The target was a sigma 54-interacting transcriptional regulator from Enterobacteriaceae, possibly a single domain of it. The site lay mostly on loops, with some helix, and mixed charged side chains with hydrophobic ones. The binder was a nanobody, numbered sequentially along its chain rather than by an antibody scheme.

Target sequence: LNVLISGETGTGKELVAKAIHEASPRAVNPLVYLNCAALPESVAESELFGHVKGAVTGAISNRSGKFEMADNGTLFLDEIGELSLALQAKLLRVLQYGDIQRVGDDRSLRVDVRVLAAT

Starting nanobody: EVQLVESGGGLVQAGGSLRLSCVASGIIFGDGANAWYRQPPGNERDWVATISDSGTASADSVKGRFTVSRDNAKNTLYLQMNSLEPEDTATYYCWDTYERIWGQGTLVTVSS

Here is the predicted structure of the unmutated complex.
């Protein structure tokens, strides 16, 4: 079940996210962090979903995204409001259907990820 | 037809080392993420380490002691386990993210 964490800026939200993960059935599985405010918007999609070689300027190799690294576990997205509305919509579709596509790839990859989001 | 087969488990004394292997058939490693999990006796399956195009990650309990690697030419995932502790006793499983399949497991027993 996905969770929104609300509160002031600071390290407390990461500790709450860790506590939620450790209290959950996924406690023994990966916990992956991504701070959305720390990313240039141009790279944020690739960080989340990965890309295939040649998909964007500068993509000299395939790259796995954070959703792939968090499979079977939990992905904590801090400052989720910093994502563009287009990326937020894409994220909602991933939460709804459980599939991702690497940038530049038409094939879907199934993931099982619990998302914790913070503002 | 898709199959992951782990090997290299066994009995080892605390402080010792083992290298686990997972050979894939019917699929090719290297397109996605591959992982090791372990199931201690009477407990749930725990994540150990993951390797992908983006690098590696490990559970805090094994960080610094276990190293995951992949040899795509041999279609094989490895787990180098050093400084083994009795708490590392478990059946170790290979996982493939694209096919979402497990291997059959290999038992590691660490005696004190």
């Amino acid at each position: 079940l996905n969770v929104l964490i609300s509160g002031e800026t600071g390290t407390g939200k990461e500790l709450v996210a860790k506590a939620i993960h450790e209290a959950s059935p996924r406690a023994v599985n990966p916990l992956v962090y991504l701070n959305c405010a720390a990313l240039p918007e141009s790279v944020a999609e690739s960080e989340l979903f990965g890309h295939v070689k040649g998909a964007v300027t500068g993509a000299i190799s395939n790259r796995s995204g954070k959703f792939e690294m968090a499979d079977n576990g939990t992905l904590f997205l801090d400052e989720i409001g910093e994502l563009s509305l287009a990326l937020q919509a894409k994220l909602l579709r991933v939460l709804q259907y459980g599939d991702i596509q690497r940038v530049g790839d038409d094939r879907s990859l199934r993931v099982d990820v619990r998302v914790l989001a913070a503002t | 037809e898709v199959q992951l087969v782990e090997s290299g488990g066994g009995l080892v004394q605390a402080g010792g080392s083992l290298r686990l292997s997972c050979v894939a058939s019917g699929i090719i490693f290297g397109d996605g993420a591959n992982a090791w999990y372990r199931q201690p006796p009477g407990n749930e399956r725990d994540w150990v380490a993951t390797i992908s195009d983006s690098g590696t990650a490990s559970a805090d309990s094994v960080k610094g002691r276990f190293t995951v690697s992949r040899d795509n030419a041999k279609n094989t995932l490895y787990l180098q386990m050093n400084s083994l502790e009795p708490e590392d006793t478990a059946t170790y499983y290979c996982w493939d993210t694209y096919e979402r399949i497990w291997g059959q497991g290999t038992l590691v027993t660490v005696s004190s």

All structures and outcomes here came from prediction, not measurement. Each step mutated the best design so far and was compared with it, and only improvements were carried forward.

## Step 1: position 97

Arginine went in place of CDR3's Thr97, which rested against the target's Asp71 and Leu109. The binder was predicted to badly underperform the starting design. No reliable pose emerged; despite the nearby acid, arginine was probably too long.

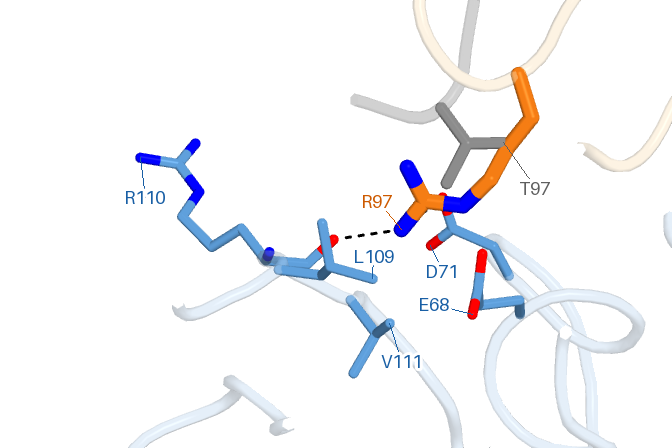
Arginine in place of Thr97 near the target's Asp71 and Leu109, with the old side chain gray, the new one orange and target residues blue. Each close-up shows one of several predicted models, with close polar atoms joined by dashes; some don't hold up in repeat predictions, and the text doesn't count them.

## Step 2: positions 31 and 53

Glycines went in place of Asp31 (CDR1), whose backbone hydrogen-bonded to the target's Arg102, and Asp53 (CDR2), which salt-bridged that arginine and lay against Asn62 and Arg63. The modelled hold loosened sharply. The binder could not be placed with confidence, plausibly for want of the salt bridge, though neither mutation was tested alone.

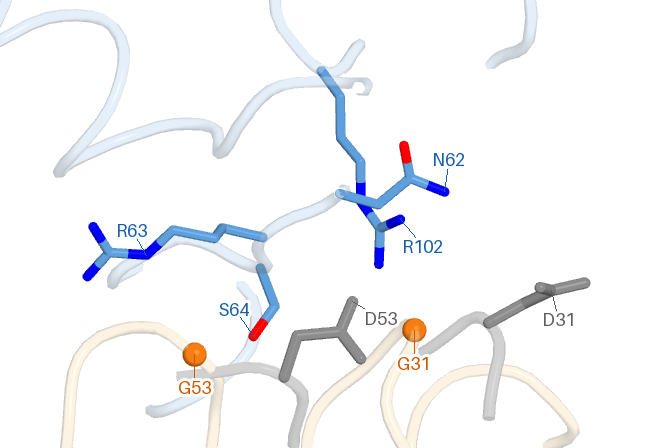
Glycines in place of Asp31 and Asp53, near the target's Asn62, Arg63 and Arg102.

## Step 3: positions 52 and 54

Tyrosine went in place of Ser52, which grazed the target's Ser64 and Met69, and glutamine in place of Ser54, which hydrogen-bonded to Ser64's backbone. The variant showed poorer predicted binding. Its pose was uncertain; larger side chains may have crowded CDR2.

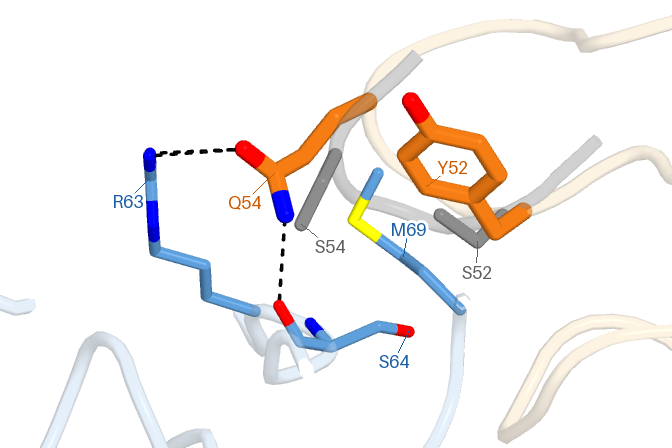
Tyrosine in place of Ser52 and glutamine in place of Ser54, beside the target's Ser64 and Met69.

## Step 4: positions 97 and 98

The binder received alanine in place of Thr97 and leucine in place of Tyr98; both originals touched the target's Leu109. The computed outcome was a steep decline. No dependable pose remained, perhaps because the smaller pair covered that leucine poorly.

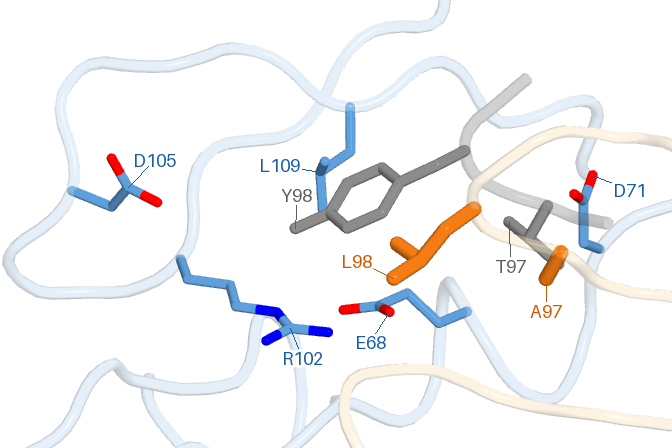
Alanine in place of Thr97 and leucine in place of Tyr98, near the target's Asp71 and Leu109.

## Step 5: positions 31 and 55

Serine went in place of Asp31, with its backbone bond to the target's Arg102, and alanine in place of Gly55, which had no lasting contact. Predicted affinity improved, and both were kept. Ser31 retained the bond, Ala55 brushed the target's Met69, and the binder's Ser54 settled against the target's Arg63. The added methyl may have helped, but neither mutation was isolated.

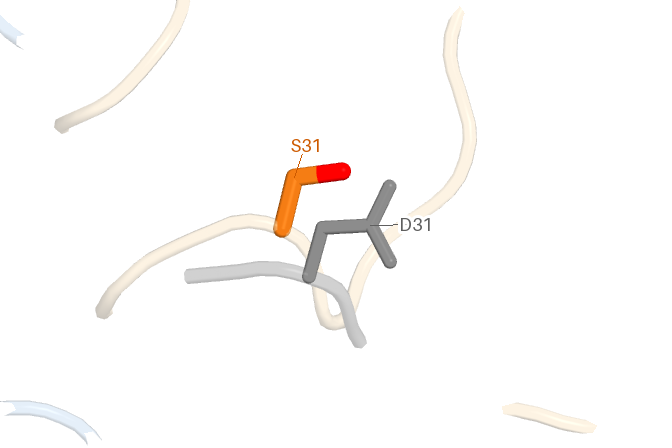
Serine in place of Asp31, with no target residue near enough to draw.

## Step 6: positions 97 and 98

Serine went in place of Thr97, which leaned on the target's Asp71, and aspartate in place of Tyr98, which leaned on Leu109. The modelled grip loosened. In a different pose, Ser97 met the target's Ala19 and Asp98 found no stable partner. A carboxylate was probably a poor neighbour for leucine.

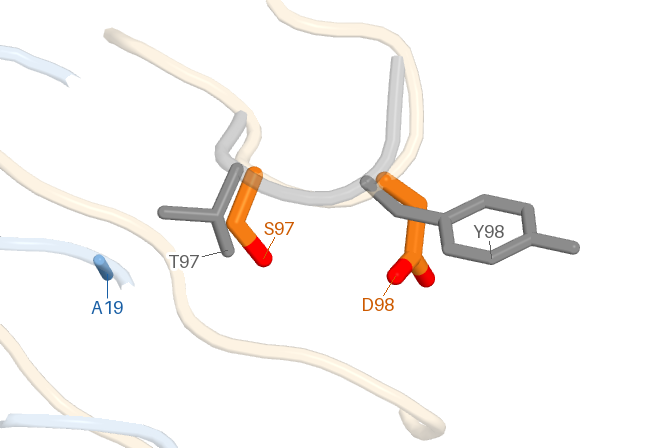
Serine in place of Thr97 and aspartate in place of Tyr98, with the old binder overlaid on the new pose and the target's Ala19 drawn.

## Step 7: positions 31 and 97

Isoleucine went in place of Ser31, backbone-bonded to the target's Arg102, and serine in place of Thr97, which touched Asp71. The binder was predicted to fall far short of the best design so far. It had no trustworthy pose; isoleucine may have suited these polar surroundings badly.

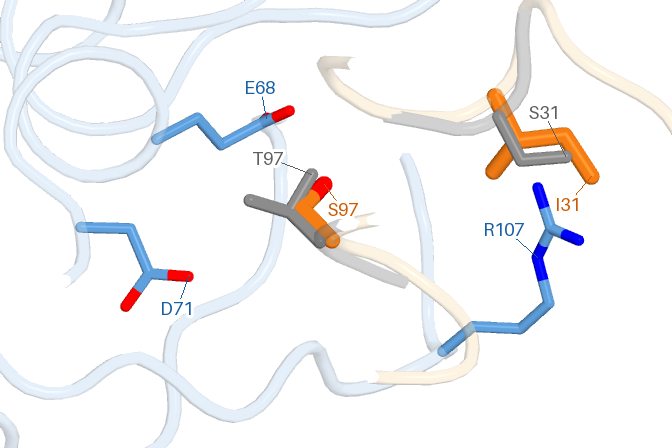
Isoleucine in place of Ser31 and serine in place of Thr97, overlaid on the earlier pose near the target's Asp71 and Arg107.

## Step 8: positions 50 and 95

Tyrosine went in place of Thr50, which sat on the target's Met69, and lysine in place of Trp95, which skimmed Asp71 and Asn72. The predicted hold weakened. The pose shifted: Tyr50 reached the target's Val32 as well as Met69, while Lys95 held no contact. The binder's Asp53 gained a salt bridge to Arg63, but its Ser31 and Tyr37 lost hydrogen bonds and its Lys63 approached the target's like-charged Lys18. Those costs apparently outweighed the gains.

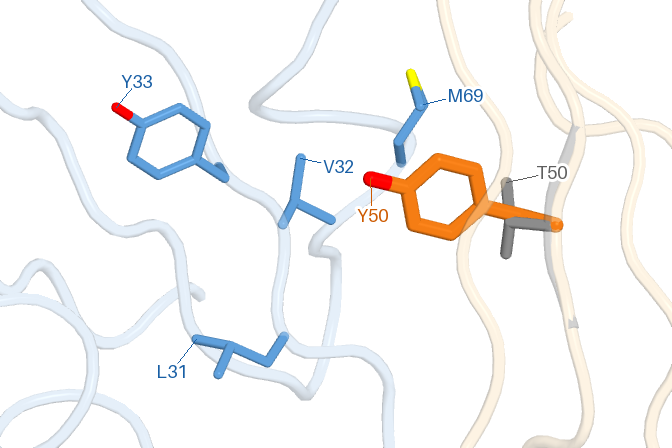
Tyrosine in place of Thr50 by the target's Val32 and Met69, with the old binder overlaid on the new pose.

## Step 9: position 97

Serine alone went in place of Thr97, against the target's Asp71. The variant showed poorer computed binding. Ser97 only grazed the target's Asp71, Leu109 and Arg110, and the binder's Ser31 lost its bond to Arg102. Threonine's methyl seemed useful in this background.

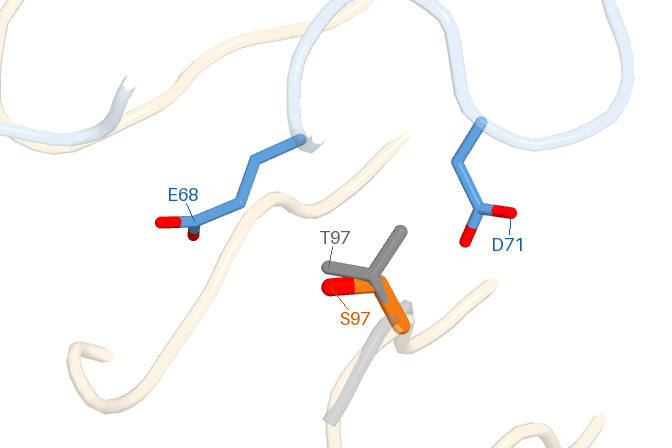
Serine in place of Thr97, beside the target's Glu68 and Asp71.

## Step 10: position 98

The binder received tryptophan in place of Tyr98, which covered the target's Leu109. The predicted outcome was a decline. Trp98 touched both Leu109 and Arg107, but the binder's Thr97 came off the target's Asp71, suggesting that the larger ring displaced its neighbour.

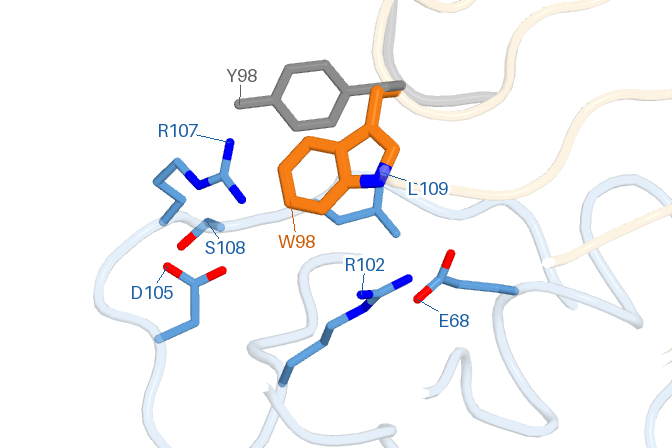
Tryptophan in place of Tyr98, near the target's Arg107 and Leu109.

## Step 11: positions 31 and 100

Isoleucine went in place of Ser31, backbone-bonded to the target's Arg102, and lysine in place of Arg100, which salt-bridged Asp71 and lay along Arg110, bonding to its backbone. Predicted affinity was greatly reduced, and no pose was convincing. Lysine keeps the charge but lacks arginine's fan of hydrogen-bond donors; isoleucine could equally have been responsible.

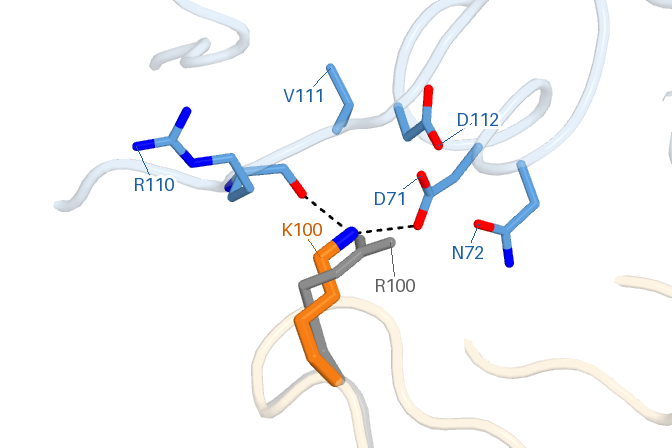
Lysine in place of Arg100, near the target's Asp71, Asn72 and Arg110.

## Step 12: positions 32 and 53

Lysine went in place of Gly32, which lightly touched the target's Ser64, Glu68 and Arg102, and threonine in place of Asp53, the salt-bridge partner of Arg102. The modelled grip loosened drastically. Placement became uncertain, perhaps because Arg102 lost an opposite charge and gained a like one.

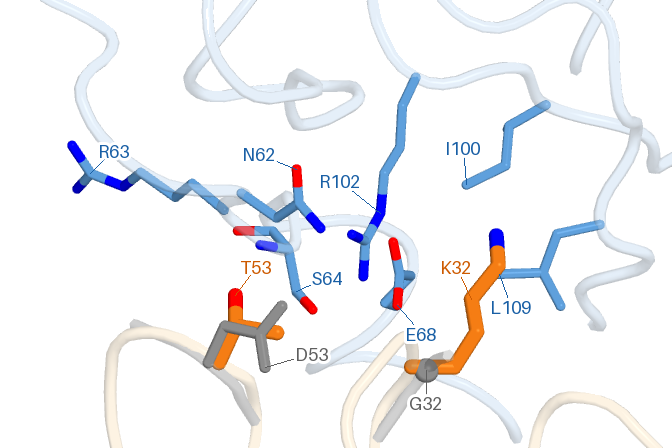
Lysine in place of Gly32 and threonine in place of Asp53, overlaid on the earlier pose near the target's Glu68 and Arg102.

## Step 13: position 52

Glycine went in place of Ser52, in faint contact with the target's Ser64 and Met69. The binder was predicted to outperform the best design so far, and replaced it. Gly52's own contacts stayed faint, but the binder's Asp53 gained hydrogen bonds to Ser64. Its Ser31 switched from the target's Arg102 to Arg107, and its Ser54 left Arg63. Glycine probably let CDR2 settle more favorably.

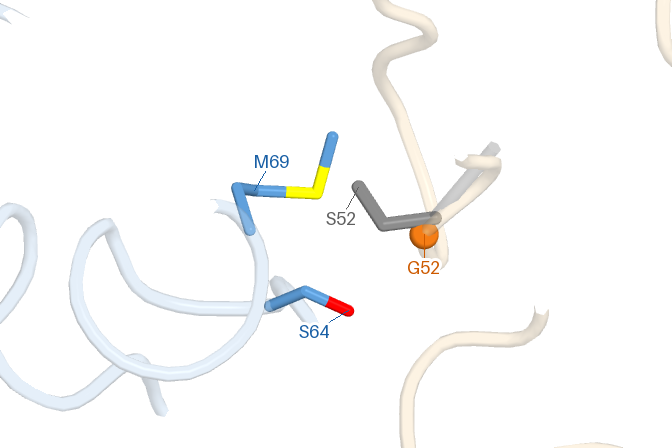
Glycine in place of Ser52, beside the target's Ser64 and Met69.

## Step 14: positions 31 and 97

Asparagine went in place of Ser31, now hydrogen-bonded to the target's Arg107, and tryptophan in place of Thr97, against Asp71. The computed hold slackened greatly. No credible pose resulted; like arginine earlier, tryptophan may have overfilled position 97.

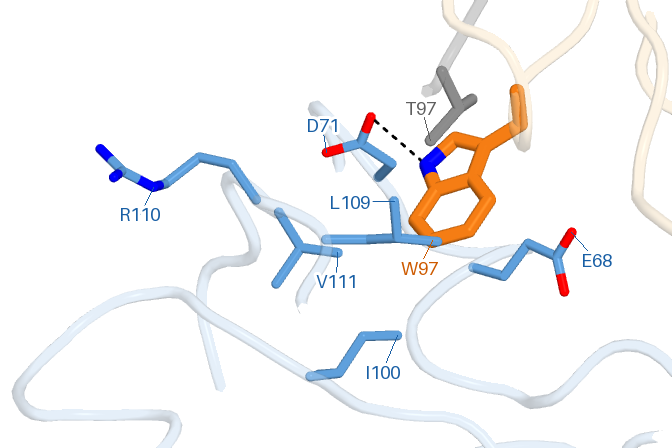
Tryptophan in place of Thr97, near the target's Asp71, Leu109 and Arg110.

## Step 15: positions 30 and 50

Leucine went in place of Gly30, which grazed the target's Arg102, and valine in place of Thr50, on Met69. The variant showed much poorer predicted binding, with no settled pose. Valine nearly matches threonine's shape, so the contacts did not readily explain this, though leucine might have strained CDR1.

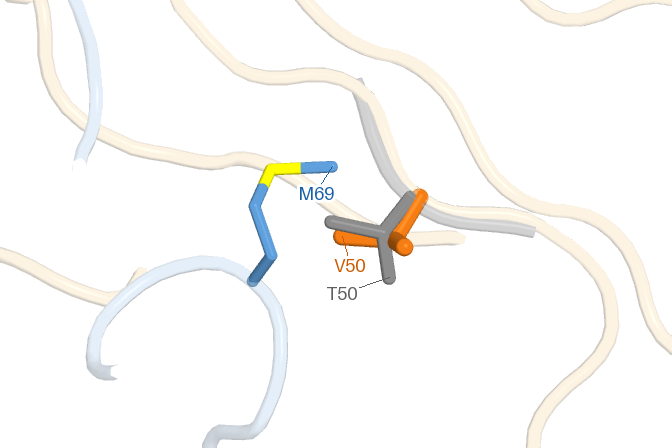
Valine in place of Thr50, overlaid on the earlier pose by the target's Met69.

## Step 16: positions 98 and 100

The binder received phenylalanine in place of Tyr98, on the target's Leu109, and isoleucine in place of Arg100, which bonded to Asp71, Asn72 and Arg110's backbone. The modelled outcome was a large decline, leaving the pose unresolved. Isoleucine, unable to make those side-chain bonds, was the likelier cause.

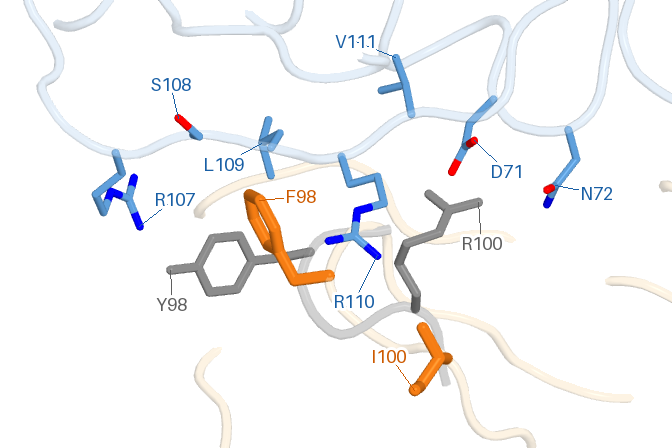
Phenylalanine in place of Tyr98 and isoleucine in place of Arg100, overlaid on the earlier pose near the target's Asp71, Leu109 and Arg110.

## Step 17: positions 58 and 97

Tyrosine went in place of Ser58, which had no persistent contact, and serine in place of Thr97, against the target's Asp71. Predicted affinity improved, and both were carried forward. Tyr58 found no steady partner, and Ser97 merely brushed the target's Asp71 and Arg110. The binder's Asp53 traded a hydrogen bond to Ser64 for a backbone pairing with it, Ser54 bonded to Asn62's backbone and returned to Arg63, and Ser31 released Arg107. Since Ser97 alone had scored worse before Gly52 arrived, the gain may have depended on Tyr58 or the altered CDR2.

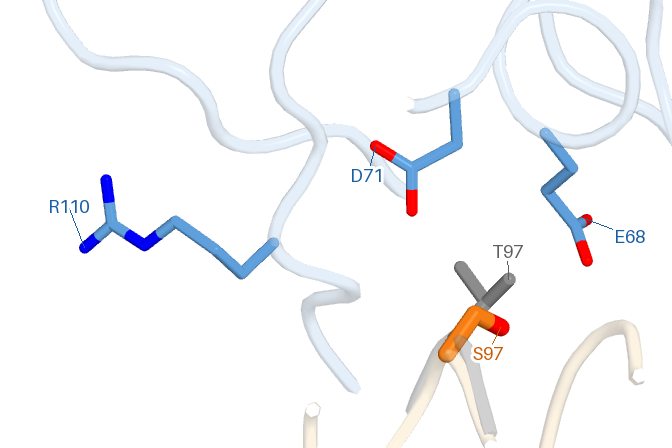
Serine in place of Thr97, near the target's Asp71 and Arg110.

## Step 18: position 28

Serine went in place of CDR1's Ile28, which made no lasting target contact. The modelled grip neither tightened nor loosened appreciably, and the mutation was dropped. Ser28 likewise stayed clear, suggesting this position lay outside the interface.

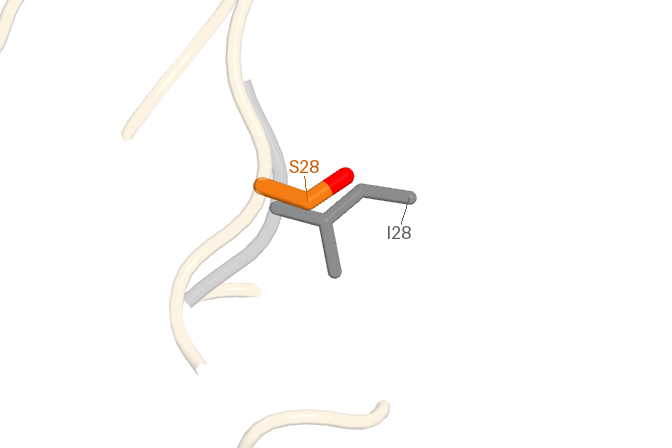
Serine in place of Ile28, with no target residue close enough to show.

## Step 19: positions 50 and 53

Methionine went in place of Thr50, on the target's Met69, and asparagine in place of Asp53, which engaged Asn62, Arg63, Ser64 and Arg102. The binder was predicted to greatly underperform the best design so far. No firm pose emerged. Asparagine preserves aspartate's shape but cannot form its salt bridge, though methionine's length may also have mattered.

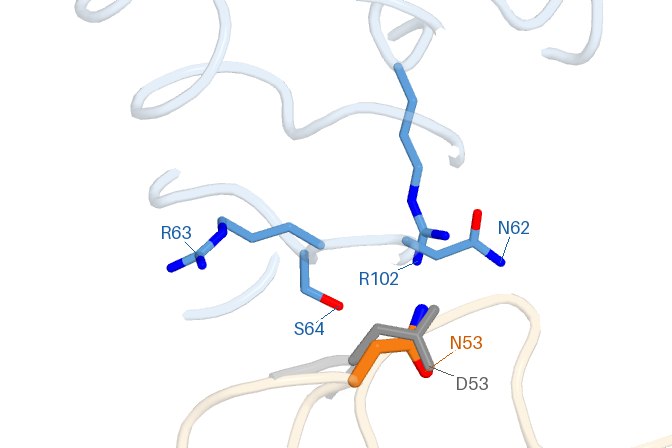
Asparagine in place of Asp53, among the target's Asn62, Arg63, Ser64 and Arg102.

## The resulting design

The overall best came from step 17 and carried Ser31, Gly52, Ala55, Tyr58 and Ser97. It was predicted to bind far better than the start, with a confidently modelled interface.

Final nanobody: EVQLVESGGGLVQAGGSLRLSCVASGIIFGSGANAWYRQPPGNERDWVATIGDSATAYADSVKGRFTVSRDNAKNTLYLQMNSLEPEDTATYYCWDSYERIWGQGTLVTVSS

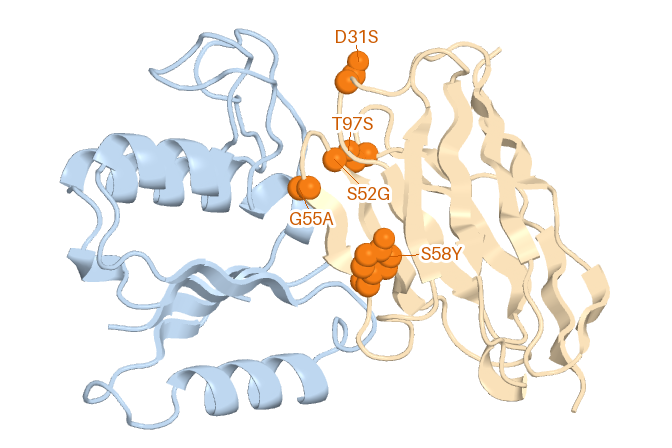
The whole final complex, target pale blue and binder pale orange, with side chains that differ from the start as orange spheres.

The predictions favored an acid at binder position 53, facing the target's Arg102, and arginine at 100, engaging Asp71, Asn72 and Arg110. Every replacement of either scored far worse, although always alongside another mutation. They also favored tyrosine at 98 over the target's Leu109, and a compact CDR2: Thr50 and Ala55 on Met69, Gly52, and Ser54 by Asn62 and Arg63. The framework contributed too, untested by mutation: Tyr37 hydrogen-bonded to the target's Asn72, Glu44 and Asp46 met Val28, and Trp47 lay along Val28 to Pro30.

Position 97 appeared to need a small side chain, threonine or serine depending on context. The predictions argued against arginine or tryptophan there and against tryptophan at 98, and, less directly, against bulk at 30 to 32 or in the stretch from 50 to 54.